# Shaping a minibinder for a glutathione-specific gamma-glutamylcyclotransferase

The site posed a problem of mixed chemistry. Its helices displayed leucine, valine and alanine side chains among arginines and acidic residues, with a short, partly acidic loop alongside. A binder had to cover the nonpolar surface without leaving nearby charges stripped of water and short of partners.

The target was a glutathione-specific gamma-glutamylcyclotransferase from Aliidongia, possibly a single domain of it: MLWSEHASAPDALPVPEGDLWVFAYGSLMWDPGFPHEAILPAEVEGLTRAFCVRSEGHRGTVAAPGLVVGLLPGGRCRGLAIKADGRHKAATLDYLWRREMALADGYVPRRVIARLDDGRSIEALTFVADLEHAAYAGGLPVEEAARRIATATGQRGTNRDYFERTLAQLVRLGIEDLGLARLGQAIVALA

The starting design was a 65-residue minibinder that met the site with two helices: SDEEIDRLYQEAGDEIADRYEAYRNGDDPDGNGLSSNEAILAVVALVGIVDQLRRQEAAERRRQQ

Computed backbone of the complex, before any changes:
Amino acid sequence: MLWSEHASAPDALPVPEGDLWVFAYGSLMWDPGFPHEAILPAEVEGLTRAFCVRSEGHRGTVAAPGLVVGLLPGGRCRGLAIKADGRHKAATLDYLWRREMALADGYVPRRVIARLDDGRSIEALTFVADLEHAAYAGGLPVEEAARRIATATGQRGTNRDYFERTLAQLVRLGIEDLGLARLGQAIVALA
Amino acid sequence: SDEEIDRLYQEAGDEIADRYEAYRNGDDPDGNGLSSNEAILAVVALVGIVDQLRRQEAAERRRQQ
């Protein structure tokens, strides 16, 4: 997926007024793919990260789907607030739409309040799991989720590599995620 | 304190991620890289230790309140 500075924003995104902040909790943390002015640690209340969205392209196939991260209601989630380059707001919104809505099924856009570690609260755009979409895979037993992640492969590589990169980025950012750690333990326990 | 726990997590997490990336990228001249399974288990252990320390810190604060 390539960013283009000349693309225009789609009308469907719930865009915060002013500066465009994006809350990243998954692959956007290590691969934003758009020009940005700042990347800051942040937390969102009322949402939690989980491997709850089926992947039948990037990290799996239709016959052997993988799992990727989404945000679910409840709890809180630490991630990154990414301030988009203000000169390219519309192009960045188009890129995010194509990346998160047109090419990746199972997400809906949402405005959230992200609390930065410096004490500011900012309004950010993020993409949460669509609990009504066929790609929603929440509620899988941890052993089944682990089997899928350990074995699925898609166009961008193995689901296991995706999991490992996600976990590695979380530890680099000082983000504790007990659920993902438990999932990792289950993955390693497979013979 | 919570700040000390945060520092421990950050320092250990950086070390785990660095060693995993060295292994994954094939740039591991000292042989100190962590394979996929080793990195995952190291994170599991770290998160478990930090969770226990945070529970102890919270209990200590309640005793002092």

Every structure and outcome here came from computational prediction, and none from experiment. Each round made one swap in the template, meaning the best design up to that point.

## Round 1: Y9K

Binder Y9, on helix 1, lay against target V171, G174, I175 and E176 and hydrogen-bonded to the I175 backbone. With Y9K, predicted binding was greatly reduced, and the binder could no longer be placed reliably. Lysine might have paired with E176, but a flexible, charged chain was probably a poor substitute for a broad ring covering the loop.

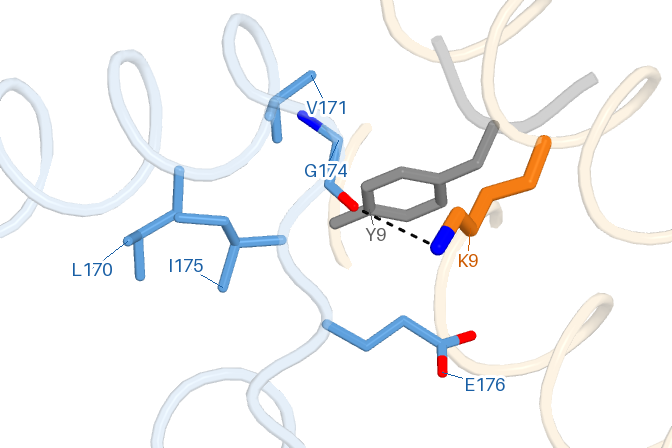
Y9K is shown with the old side chain in gray, the new one in orange and target residues, including V171, I175 and E176, in blue. Each close-up shows one of several predicted models, with close polar atoms joined by dashes; a bond that most other predictions lack is treated as absent in the text.

## Round 2: E21Q

E21Q removed the charge from a helix 1 glutamate that formed a salt bridge with target R172. Predicted binding fell sharply, leaving the binder's position uncertain. Glutamine is almost the same size as glutamate and still makes hydrogen bonds, so the negative charge itself appeared to matter.

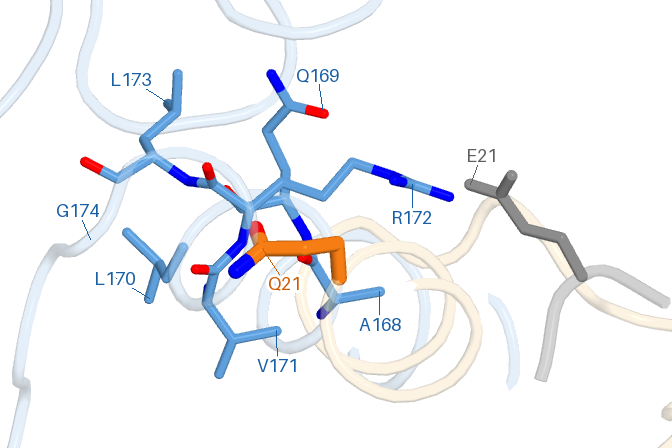
E21Q is laid onto the template's pose near target R172 and its neighbors.

## Round 3: V50K

On binder helix 2, V50 rested against target E176. Swapping it for lysine reduced predicted binding. K50 kept that contact and added a salt bridge to E176, while binder Q10 gained a hydrogen bond to the target's G174 backbone. However, binder Y9 lost its packing against target V171 and I175, which may have cost more than an exposed ion pair could repay.

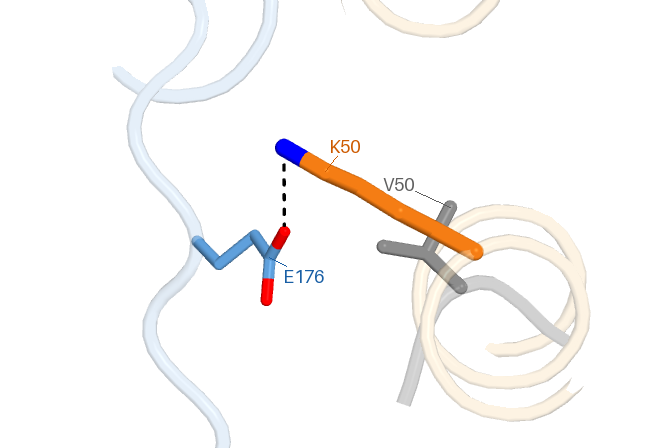
V50K is shown beside target E176.

## Round 4: D18Y

Binder D18, on helix 1, was another salt-bridge partner of target R172. D18Y left predicted binding essentially unchanged, so the template stayed. The tyrosine made no lasting contact with the target. Evidently the two acids facing R172 were not equivalent, and this one could be spared with E21 present.

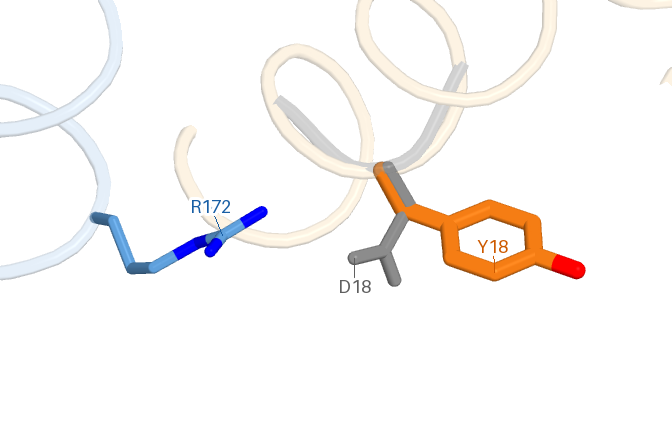
D18Y is shown near target R172.

## Round 5: V43F

V43F put an aromatic ring on helix 2, where valine had touched target L167 and V171. Predicted binding was reduced. F43 kept those neighbors and reached target A168, and binder D14 formed a salt bridge with target R172. The added contacts did not explain the loss, though the ring may have crowded a space that valine already filled.

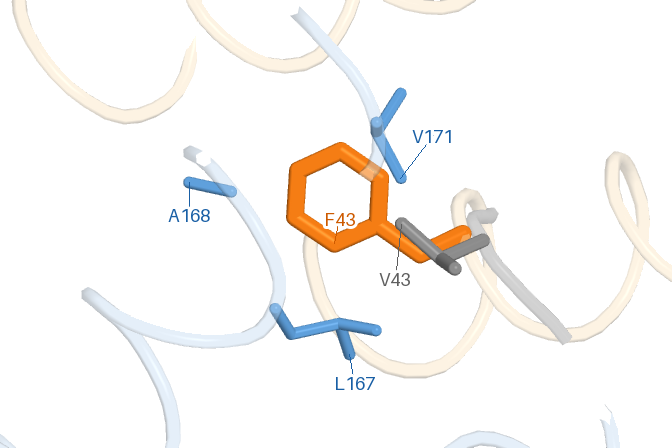
V43F is shown with target L167, A168 and V171.

## Round 6: Y20I

The helix 1 residue Y20 both leaned on target E164 and hydrogen-bonded to it. Y20I brought a large reduction in predicted binding, with no dependable placement of the binder. Isoleucine is shorter and has no hydroxyl, so it probably could neither cover nor satisfy the glutamate. This swap did not separate those roles.

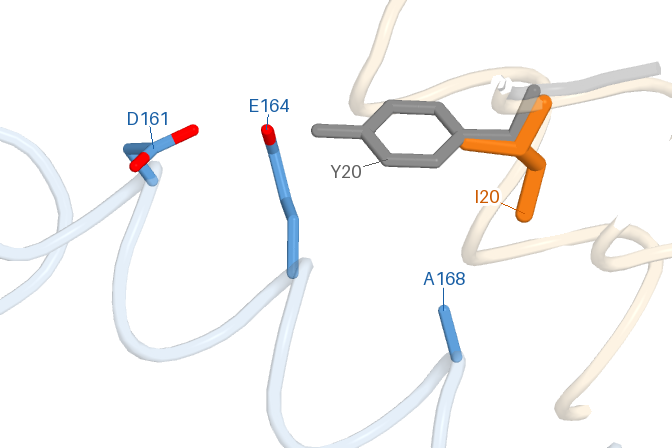
Y20I is overlaid on the template's pose with target D161, E164 and A168.

## Round 7: L41Y

Binder L41, on helix 2, touched target V188. When it became tyrosine, predicted binding was reduced. Y41 still met V188 and found no new partner. The contacts offered no clear cause, although a larger, partly polar ring may have been awkward there.

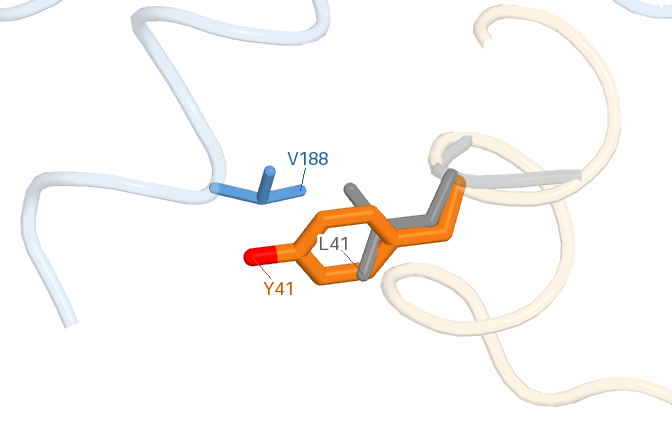
L41Y is shown beside target V188.

## Round 8: I5F

I5F changed a helix 1 residue that had no persistent contact with the target. Predicted binding improved, and this design became the template. F5 did not engage the target either, but binder Y20 now also lay against target A168. The effect was presumably indirect, perhaps through the way the binder's helices settled together.

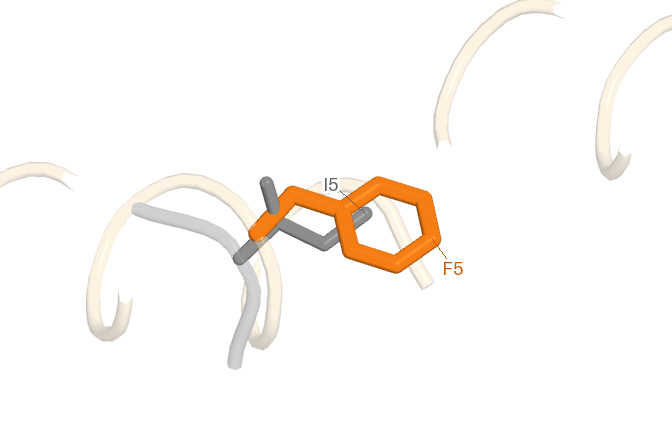
I5F is shown with no target residue close enough to draw.

## Round 9: D51E

D51E lengthened a helix 2 acid that sat against target L178. Predicted binding was about the same, and the swap was not kept. E51 preserved the contact. Leucine offers a carboxylate nothing to pair with, so the extra reach probably had little to gain.

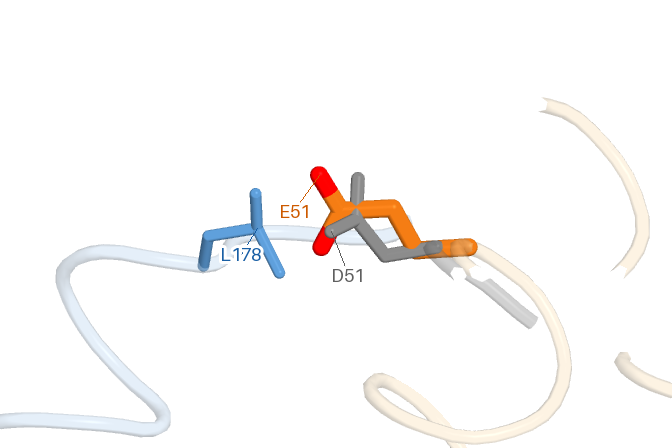
D51E is shown beside target L178.

## Round 10: D14A

Binder D14, on helix 1, only grazed target R172. Trimming it to alanine left predicted binding effectively unchanged, and the template kept D14. A14 brushed target V171 and R172. Being near the arginine had apparently not made this acid important.

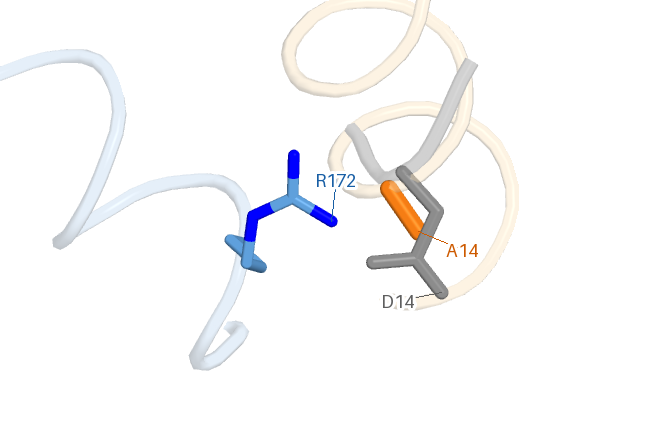
D14A is shown near target R172.

## Round 11: E21R

E21R reversed the charge of the helix 1 glutamate paired with target R172. Predicted binding was severely reduced, and no trustworthy arrangement of the complex emerged. Two arginines would tend to repel, but neutral glutamine had also fared badly here. Loss of the acid was the simplest explanation for both.

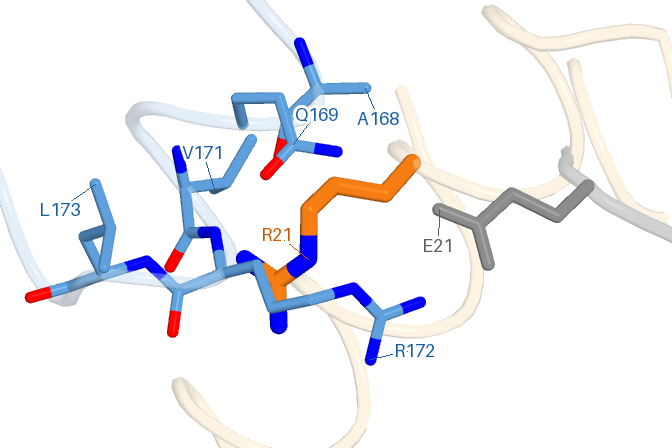
E21R is laid onto the template's pose near target Q169, R172 and L173.

## Round 12: D6T

Binder D6, on helix 1, sat close to the like charge of target E176, and D6T made it neutral. The result was reduced predicted binding. T6 had no stable target contact, and binder D51 lost touch with target L178. Relieving repulsion should have helped, so the cause was unclear. Threonine's branched side chain may have suited the helix poorly.

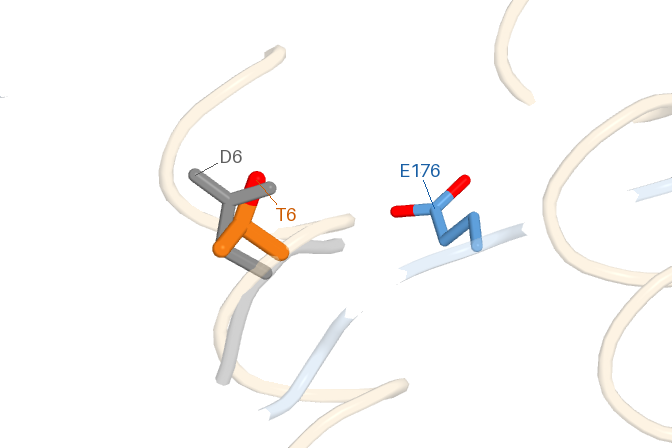
D6T is shown near target E176.

## Round 13: Y23R

Y23, on binder helix 1, had no regular partner on the target. Y23R improved predicted binding and joined I5F in the template. R23 also stayed off the target, but binder S36 gained a hydrogen bond to target R160, and binder I40 packed against target E164, as it had at the start. A small repositioning of helix 2 could have been responsible.

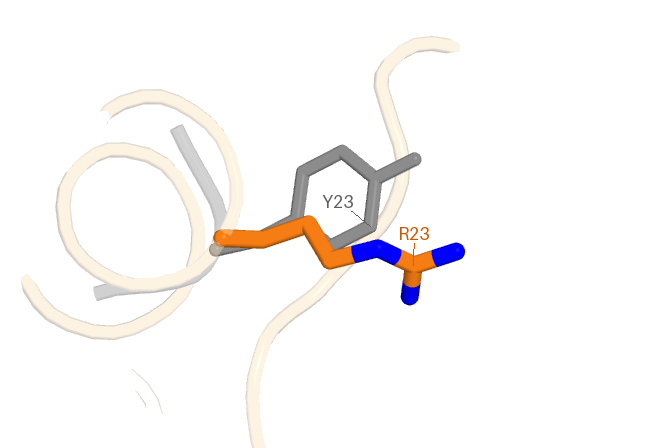
Y23R is shown without target residues, since none lies close enough.

## Round 14: I40S

Binder I40, on helix 2, nestled among target F163, E164, G184 and V188. Replacing it with serine greatly reduced predicted binding and left the docking unresolved. A small polar side chain probably left a gap in this largely nonpolar patch, where isoleucine had bridged the target's helices.

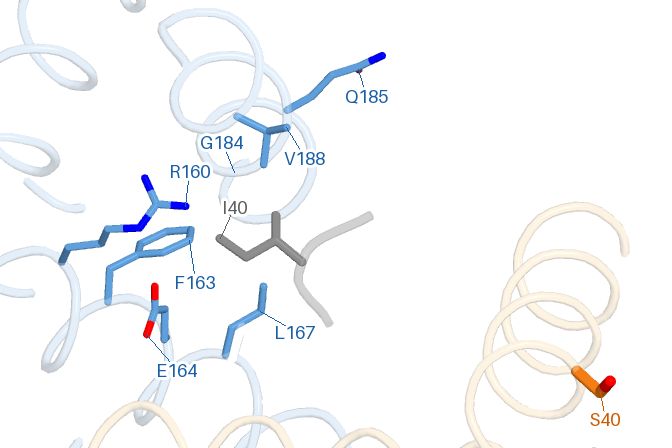
I40S is overlaid on the template's pose among target residues including F163, E164, G184 and V188.

## Round 15: A39F

A39F enlarged a helix 2 residue that made no consistent target contact. Predicted binding was improved, and the swap was carried forward. F39 lay across target E164, L167 and A168, apparently covering surface that alanine could not reach. Phenylalanine at binder position 43 had also reached L167 and A168, so the difference was probably the room available to the ring.

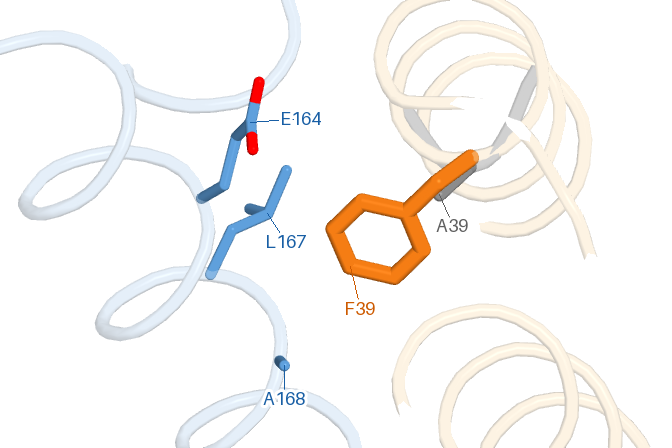
A39F is shown with target E164, L167 and A168.

## Round 16: L41T

L41T put a smaller, polar residue in place of the helix 2 leucine touching target V188. Predicted binding showed no real change, and the template retained leucine. T41 only skimmed V188, and binder N37 lost its contact there. Meanwhile binder V44 reached target G184, and binder D14 paired with target R172. Taken with L41Y, this suggested that the position tolerated shrinking better than added bulk.

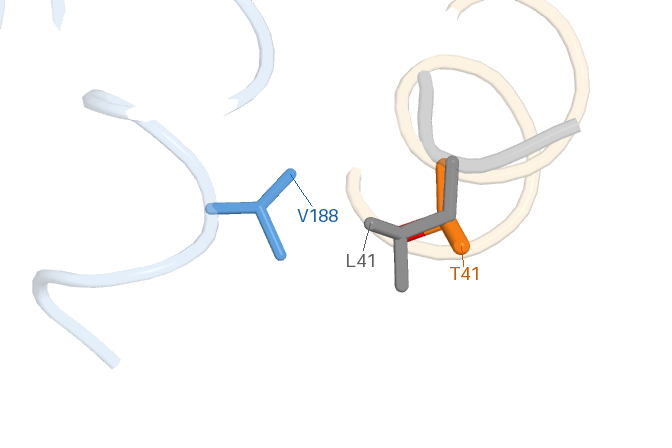
L41T is shown beside target V188.

## Round 17: D18E

D18E kept the charge but lengthened the helix 1 side chain that formed a salt bridge with target R172. Predicted binding was much as before, so the swap was dropped. E18 made only glancing contact with the arginine. As with tyrosine, giving up this bridge seemed to cost little.

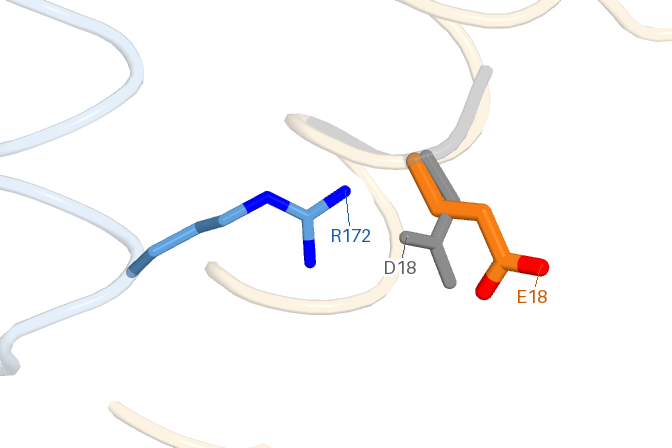
D18E is shown near target R172.

## Round 18: G13A

Binder G13, on helix 1, lay just within reach of target V171. Adding a methyl group through G13A reduced predicted binding. A13 pressed against V171, and binder Q10 gained a hydrogen bond to that residue's backbone, but binder Y9 lost both its packing and its hydrogen bond with target I175. Alanine usually stabilizes a helix, yet here it may have wedged Y9 away from the loop.

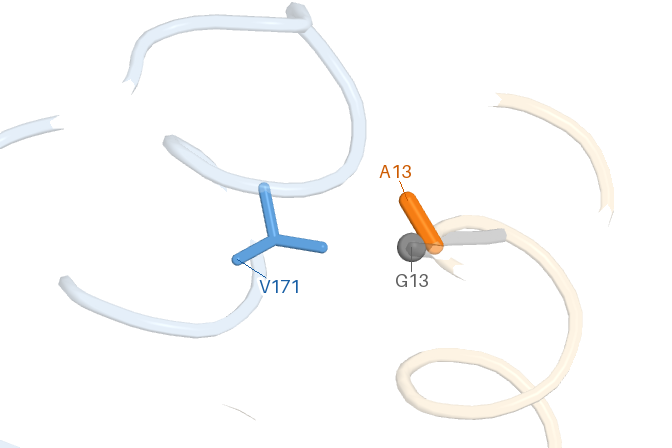
G13A is shown beside target V171.

## What the target wants

The best design combined I5F, Y23R and A39F. Its predicted binding was greatly improved over the start, and its interface was modelled with confidence.

Its sequence was: SDEEFDRLYQEAGDEIADRYEARRNGDDPDGNGLSSNEFILAVVALVGIVDQLRRQEAAERRRQQ

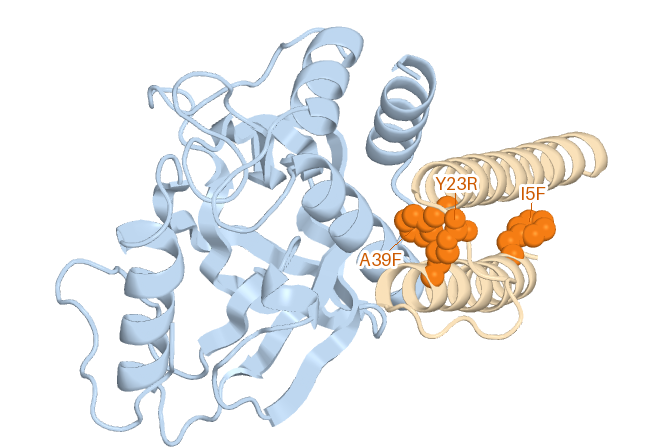
The whole complex is shown with the target in pale blue, the binder in pale orange and the side chains changed from the start as orange spheres.

On binder helix 1, the predictions favored tyrosine at 9 to cover the target's loop and bond to the I175 backbone, tyrosine at 20 against target E164, and an acid at 21 for target R172. The acids at binder positions 14, 18 and 51 tolerated the swaps tried.

On helix 2, they favored nonpolar side chains sized to their spaces: isoleucine at 40 between target F163 and V188, phenylalanine at 39 over target L167 and A168, and compact valine at 43. Binder F5 and R23 were also preferred, apparently for indirect reasons.

The predictions argued against bulky rings at binder positions 41 and 43, a small polar residue at 40, loss of the negative charge at 21, and threonine in place of D6. They also favored keeping G13 and V50, since the new contacts made by swaps there came with a disturbed Y9.